Designing a minibinder against ribosomal protein uL22

The target is large ribosomal subunit protein uL22 from Brachyspira.

Target sequence: MDYKVKVRYLRIGRRKVARLLPFVKGEYVNHAISNLATMPQMSSVVLRKAIKSGIANAIFQSRNINPDTLWVKTAFVDKAPTLKRIRAASRGSADPILKRLSHITIILSDDKKPEKKKLKAKSAKTEEAPKAAEV

Starting binder: GEYEEYYRRLREFMIRMQRYQEDPEDEELLREAEEAYDELEELFDDEGFVEFLQELEETDPELFEEFFSFFFQ

This is the structural model for those sequences.
Amino acid sequence: MDYKVKVRYLRIGRRKVARLLPFVKGEYVNHAISNLATMPQMSSVVLRKAIKSGIANAIFQSRNINPDTLWVKTAFVDKAPTLKRIRAASRGSADPILKRLSHITIILSDDKKPEKKKLKAKSAKTEEAPKAAEV
Amino acid sequence: GEYEEYYRRLREFMIRMQRYQEDPEDEELLREAEEAYDELEELFDDEGFVEFLQELEETDPELFEEFFSFFFQ
Repeated sequence: MDYKVKVRYLRIGRRKVARLLPFVKGEYVNHAISNLATMPQMSSVVLRKAIKSGIANAIFQSRNINPDTLWVKTAFVDKAPTLKRIRAASRGSADPILKRLSHITIILSDDKKPEKKKLKAKSAKTEEAPKAAEV
Repeated sequence: GEYEEYYRRLREFMIRMQRYQEDPEDEELLREAEEAYDELEELFDDEGFVEFLQELEETDPELFEEFFSFFFQ
């Protein structure tokens, strides 16, 4: 089951957020929080708060969920959308402050975390390296 | 204490944003909210402010949640 968190109304540099996303994508939430907790940037506080909000949402919706099973399935940052056509009646949201905002989206999942494929190419060659030789 | 200026700036931001949200057609309140937002944005690169927020989550979690509620929907 997926639990979505969206941060809006916060003007923070998209590149500053994007630089931290590799440290949270695909990580279990407790590990992602620990990674972020040691960083001095404002974007780390925002991301950590967003992940914690997602954990709280998951616990509220699924009372028996084990937070240790939650992991960051998706994390990205976009420009805030233009308000003109999205609301159709866009006239009601002529809020100039909203034009300056970035959107951060985080989706947590309690599904089985997929295996990372980065280094599996690996030991296909298997020979057992430490043949040790032999004396 | 040692974060007294950060508390003041945080509260000022929230007050100006709240006034604007209660009367969004008032152009003077909009201008004040924009100034408060720009002042807050300057703090995003202040490592002391970031440390302040990290500690605020533990020492005054209600204020921490109230501040971030402006950004989480």

All structures and binding outcomes here are computed predictions, not laboratory measurements.

The first step makes the replacements L30R and F68M in the starting binder, which serves as the template. L30 rests against the target's P96 and I97, and F68 against its V45 and K49. For this variant, the predicted interface binds far worse, and no reliable placement emerges. Putting a charge on one nonpolar contact and removing a ring from another could each be costly.

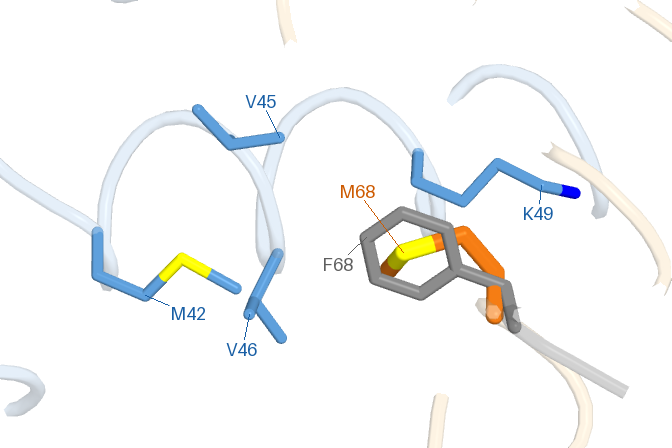
F68M is overlaid on the earlier pose near target M42, V45, V46 and K49, with the old side chain gray, the new one orange and target residues blue. Dashes in these pictures mark polar contacts in a single prediction; the text goes by what most predictions agree on, which may be fewer bonds.

Step 2 tries E34Q, Q54T and E65P. E34 grazes target P96, I97 and R100, Q54 hydrogen-bonds to the target's M39 backbone and touches V45, and E65 pairs with target K49. Put simply, the binder is predicted to stick much less tightly. Its position becomes uncertain. Proline is a natural suspect, since it removes a charge and can disrupt the binder's fourth helix.

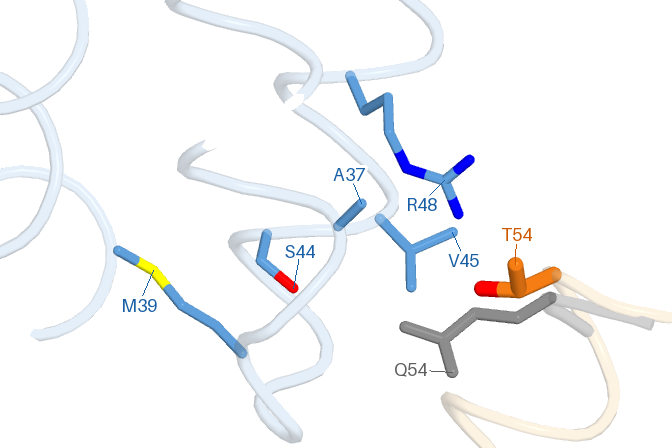
Q54T is overlaid on the earlier pose near target M39, V45 and R48.

Step 3 combines Y20W and F71D. Y20 hydrogen-bonds to target D95 and touches I97, while F71 lies against target Y9 and L10 and makes a backbone hydrogen bond with R8. Predicted engagement fades sharply, leaving no dependable pose. Tryptophan lacks tyrosine's hydroxyl, and aspartate probably suits the nonpolar surroundings of position 71 poorly.

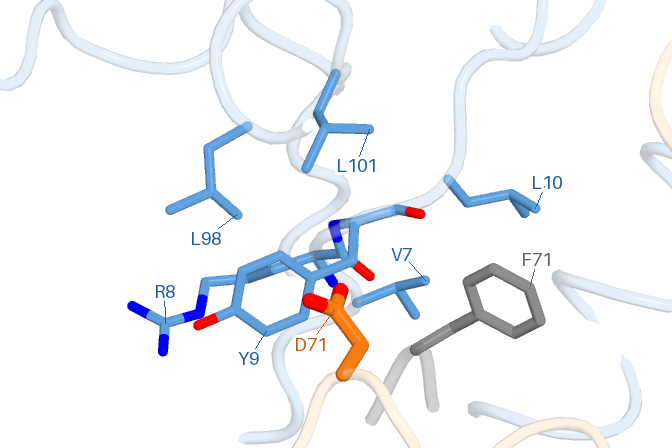
F71D is overlaid on the earlier pose near target R8, Y9 and L10.

Step 4 introduces Y20R, L30A and D45N. Y20 and L30 both touch target I97, and D45 forms a salt bridge with target K16. In simulations, the variant is predicted to bind far less favorably than the template and finds no clear placement. Thinner nonpolar packing and the loss of a negative charge may both contribute.

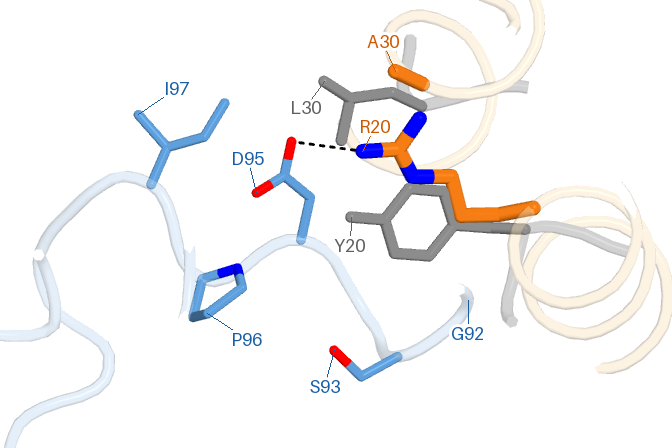
Y20R and L30A are shown with target D95, P96 and I97.

Step 5 makes E41Y and Q54Y. E41 forms a salt bridge with target R11, and Q54 reaches the target's M39 backbone. With these replacements, the modelled hold loosens greatly. The binder cannot be placed with confidence, perhaps because bulky rings fit badly where flexible polar side chains sat.

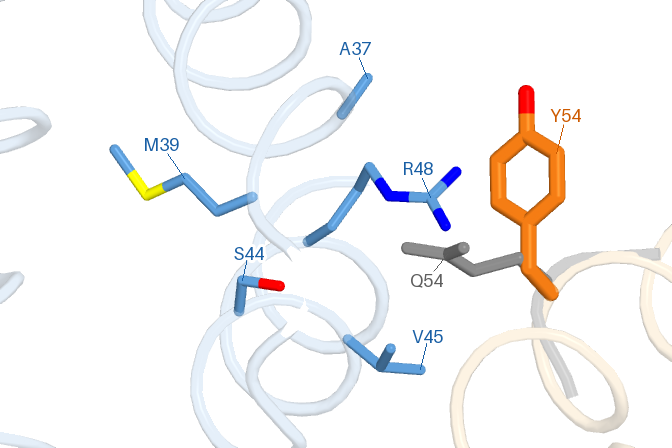
Q54Y is overlaid on the earlier pose near target M39, S44, V45 and R48.

Step 6 tries E34D, Y37R and E41D. E34 lies lightly by target P96, and E41 pairs with target R11. Y37 hydrogen-bonds to the backbone of target Y9 and R11 and lies against R11, I97 and L101. The predicted interface binds worse. D34 touches P96, R37 keeps only the I97 contact, and the shorter D41 touches R11 without a salt bridge. Losing tyrosine's combination of packing and hydrogen bonding is a plausible cause.

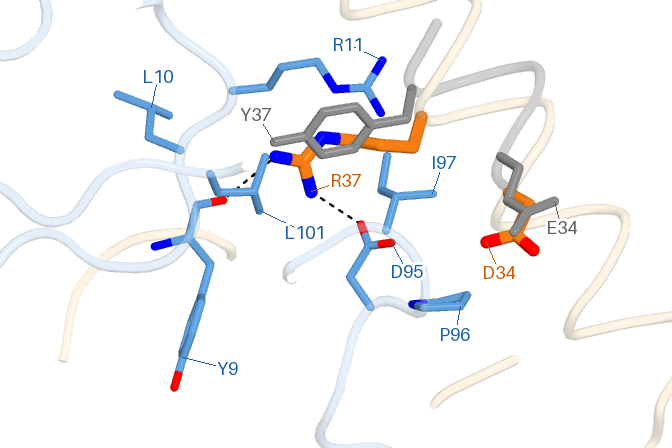
Y37R and E34D are shown with target Y9, R11, P96, I97 and L101.

Step 7 combines L30A, F72S and Q73E. L30 touches target P96 and I97, F72 nestles among target V5, V7, K49 and A50, and Q73 brushes target K6, R8 and Y9. The binder is predicted to stick far less tightly, with no trustworthy pose. Small, polar serine probably leaves the nonpolar site at position 72 unfilled, though the other replacements may share the blame.

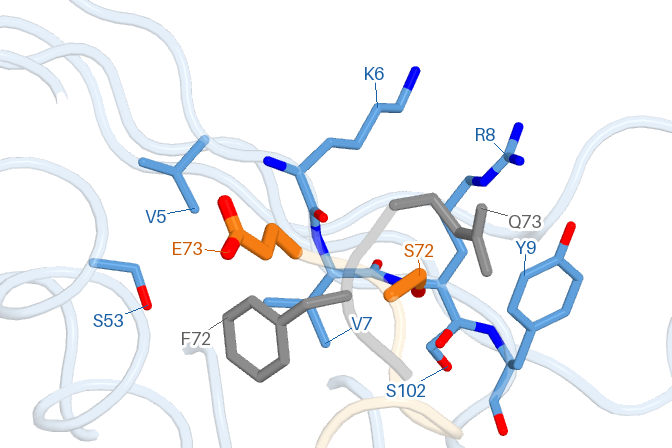
F72S and Q73E are overlaid on the earlier pose near target V5, K6, V7 and R8.

Step 8 makes A33V and E47I, at residues that only skim target I97 and P40, respectively. Predicted engagement falls steeply, and the pose is unresolved. Such faint contacts do not explain the loss, although side chains that branch close to the backbone may strain the binder's helices.

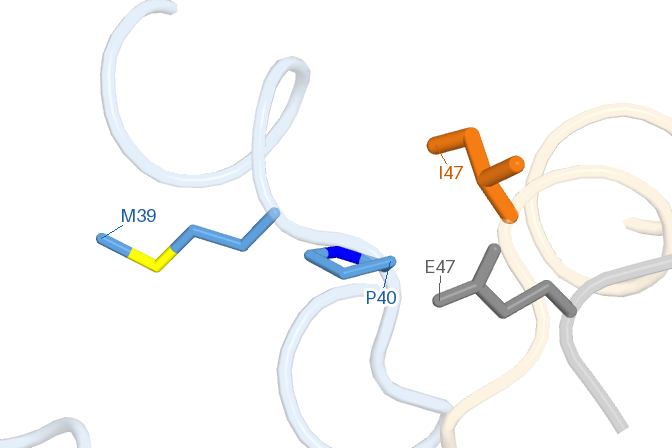
E47I is shown with target M39 and P40.

Step 9 pairs M17L with E47L. M17 lies against target I97, and E47 is at the edge of target P40. In simulations, this variant is computed to bind much less favorably than the template and has no settled position. As in step 8, a nonpolar residue displaces an acid, which might matter against so basic a target, but neither step isolates that effect.

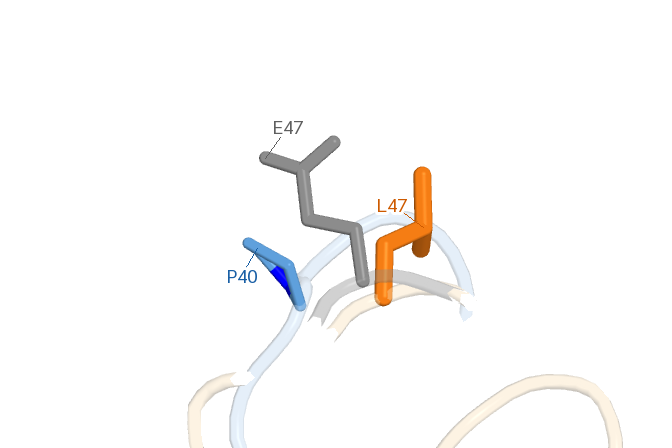
E47L is shown with target P40.

Step 10 introduces F13I, Q18R and F68M. F13 and Q18 have no lasting target contact, whereas F68 covers target V45 and K49. The modelled hold loosens drastically, without a credible pose. F68M also features in step 1, hinting that the ring matters, although F13I could disturb the binder's own fold.

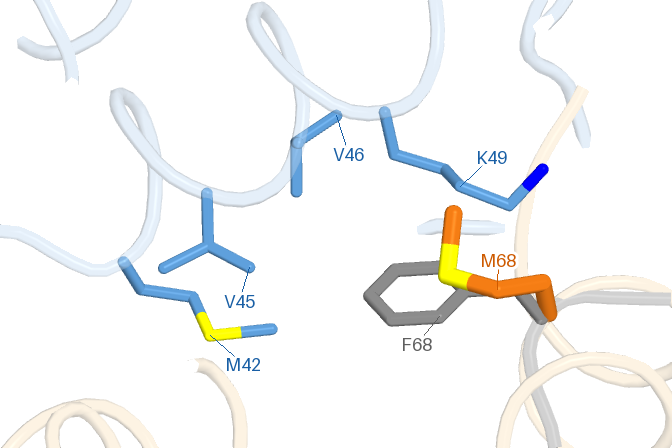
F68M is overlaid on the earlier pose near target M42, V45, V46 and K49.

Step 11 tries Q54H and F71M. Q54 contacts target M39 and V45, and F71 contacts target R8, Y9 and L10. The predicted interface binds better, and this variant becomes the template. H54 keeps the M39 backbone bond and V45 contact, adds hydrogen bonds to target S44 and R48, and touches target A37. M71 only brushes target L10 and M42. Histidine's compact polar ring may suit this site better than threonine or tyrosine, though none is tested alone.

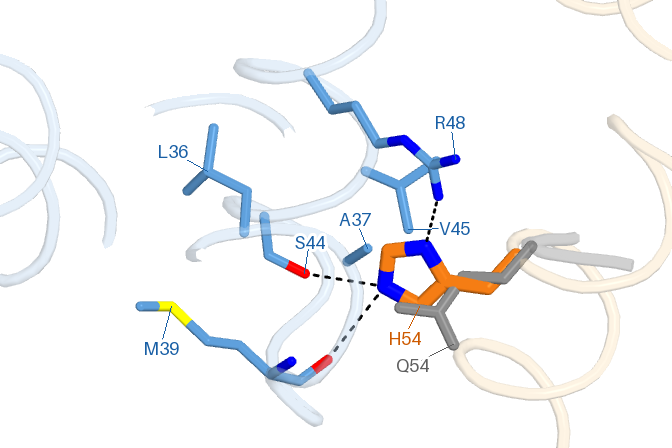
Q54H is shown with target A37, M39, S44, V45 and R48.

Step 12 makes D23N and F72I. D23 has no persistent target contact, and F72 now lies against target V7, V46 and K49. Put simply, the binder is predicted to stick more tightly, so both replacements join the template. N23 still makes no steady contact, I72 settles against target V7 and L10, and binder E58 gains a salt bridge with target K52. The site at 72 seems to accept a sizable nonpolar side chain without needing a ring.

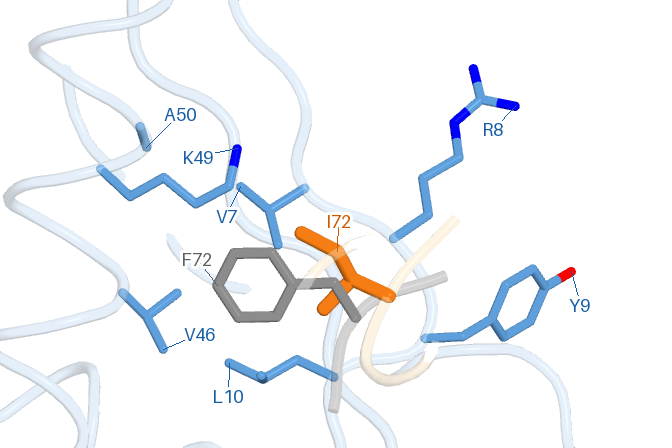
F72I is shown with target V7, L10, V46 and K49.

Step 13 combines L30E, F44L and I72V. L30 no longer touches the target steadily, F44 lies on target I12 and M42, and I72 on target V7 and L10. Predicted engagement fades. E30 reaches target R87, but L44 loses I12, V72 loses V7, and the binder's salt bridges from D38 and E41 to target R11 disappear. The smaller nonpolar side chains probably fill their sites less well.

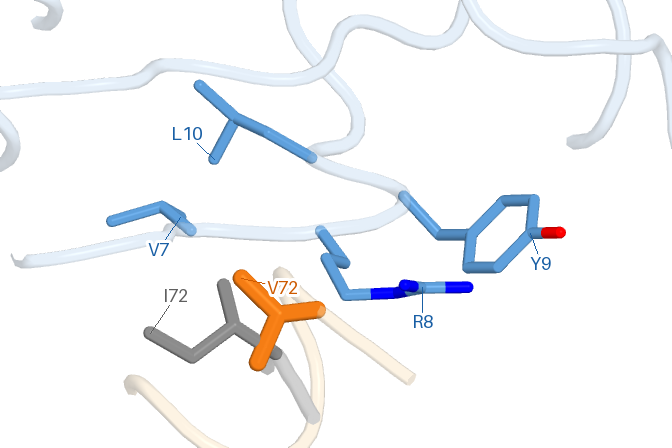
I72V is shown with target V7, R8, Y9 and L10.

Step 14 introduces R11L, E34I and E41S. The binder's own R11 makes no regular target contact, E34 touches target R85, and E41 pairs with target R11 and R100. In simulations, the variant is predicted to bind more favorably than the template and takes its place. The pose shifts: I34 meets target L83 and L98, S41 hydrogen-bonds to target R11, and Y37 regains its bonds to the target's Y9 and R11 backbone. Binder L11 has no steady contact. The new nonpolar packing plausibly helps offset the lost salt bridges, but credit belongs to the set.

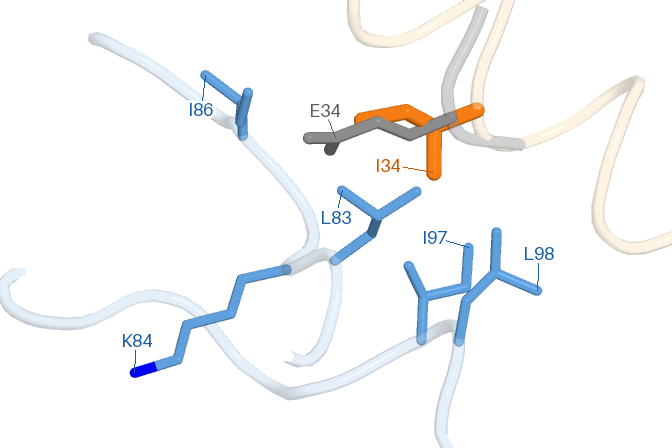
E34I is shown with target L83, I86, I97 and L98, with the old binder overlaid on the new pose.

Step 15 makes F44I and F49L. Both phenylalanines touch target M42, and F44 also touches target R11. The modelled hold loosens greatly. L49 still reaches M42, but I44 loses steady contact, and the binder shifts, breaking Y37's hydrogen bonds to the target backbone. Together with step 13, this suggests that the ring at 44 helps seat the second helix.

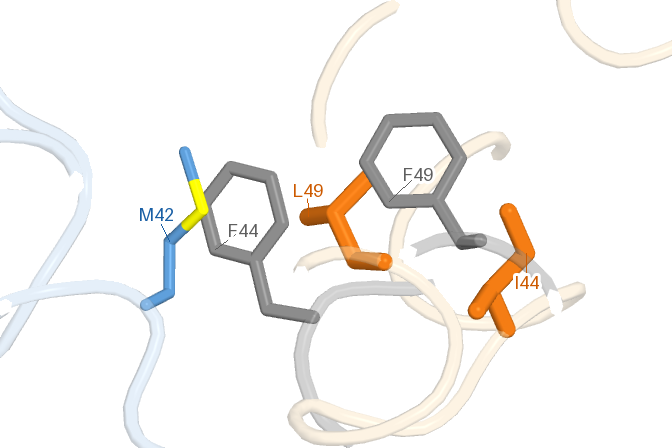
F44I and F49L are shown with target M42, with the old binder overlaid on the new pose.

Step 16 tries L53W and Q73K. L53 rests on target M42, and Q73 makes a backbone hydrogen bond with target K6. The predicted interface binds worse. W53 touches target M42 and V45, while K73 keeps the backbone bond and touches target R8. These added contacts do not explain the decline, although tryptophan's bulk or lysine's positive charge beside K6 and R8 might.

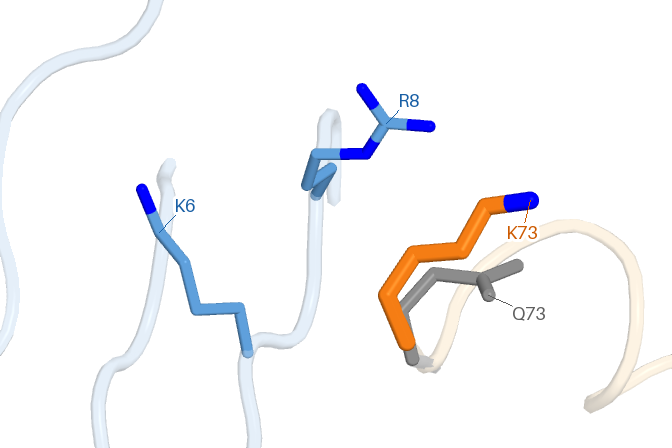
Q73K is shown with target K6 and R8.

Step 17 pairs E27Y with E57D. E27 grazes target I86, and E57 forms salt bridges with target R48 and K52. The binder is predicted to stick much less tightly. Y27 makes no steady contact, and D57 keeps both bridges, but the pose moves and binder I34 and D38 lose target L98. The shorter acid may pull the binder out of position to reach its partners.

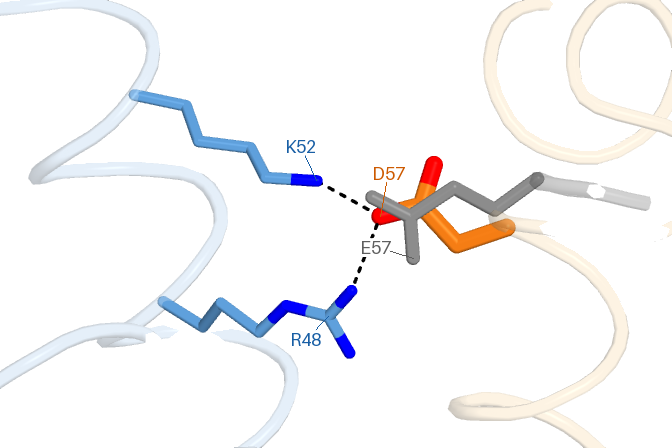
E57D is shown with target R48 and K52.

Step 18 combines T59E, M71F and Q73E. T59 has no lasting target contact, while M71 and Q73 make backbone hydrogen bonds with target R8 and K6, respectively. Predicted engagement fades markedly. E59 remains out of contact and both bonds survive, with F71 adding contact with target L10 and E73 a salt bridge to R8. However, binder I34 and D38 lose target L98, and I72 loses target A50, so the local gains may cost fit elsewhere.

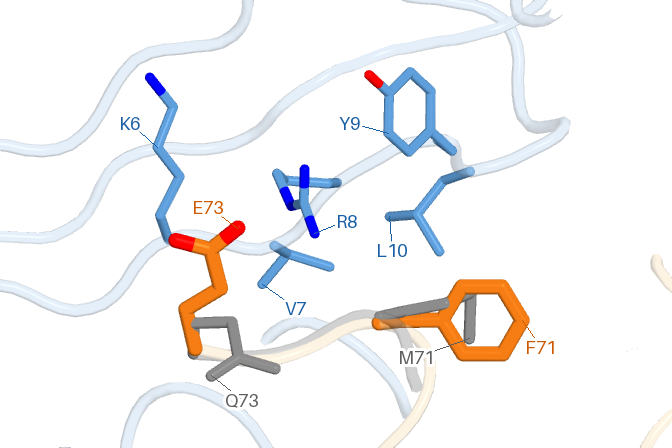
Q73E and M71F are shown with target K6, R8 and L10.

Step 19 makes Y37K and F64L. Y37 bonds to the target's Y9 and R11 backbone and lies against R11 and L98, while F64 covers target V45 and K49. In simulations, the variant is expected to bind far less favorably than the template, and no reliable pose remains. As in step 6, a positive side chain at 37 probably cannot do tyrosine's job beside target R11, though losing the ring at 64 may also matter.

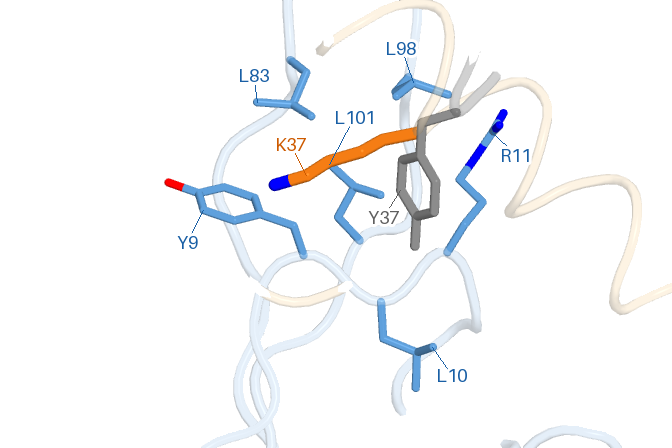
Y37K is overlaid on the earlier pose near target Y9, R11 and L98.

The best design overall is the template from step 14, carrying R11L, D23N, E34I, E41S, Q54H, F71M and F72I. It is predicted to bind far better than the starting binder, with a confidently modelled interface.

Final binder: GEYEEYYRRLLEFMIRMQRYQENPEDEELLREAIEAYDELSELFDDEGFVEFLHELEETDPELFEEFFSFMIQ

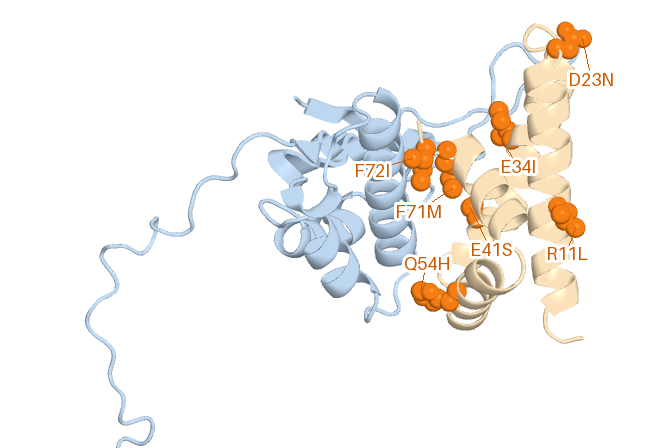
The whole final complex shows the target in pale blue and the binder in pale orange, with side chains that differ from the start as orange spheres.

For this target, the predictions favor nonpolar packing bordered by well-placed polar groups. Binder F44, F49, V50 and L53 surround target M42, while F64 and F68 cover target V45 and K49. Isoleucine suits position 34, against target L83 and L98, and position 72, against target V7, K49 and A50. Tyrosine at 37 supplies both packing and hydrogen bonds to the target backbone. Around these, the favored design has serine at 41 for target R11, histidine at 54 for target R48, and methionine at 71 and glutamine at 73, whose backbones pair with target R8 and K6. Binder acids meet the target's basic residues: E35 with R87, D38 with R11, D45 with K16, E57 with R48 and K52, and E65 with K49.

Because every step changes several residues, the cautions are inferences. The predictions disfavor removing the rings at 37, 44, 64 and 68, shrinking 72 below isoleucine, shortening E57, making 47 nonpolar, putting proline at 65 or tryptophan at 53, and placing positive charge at 37 or 73. They favor keeping both the second helix and the binder's tail seated, rather than adding any one local contact.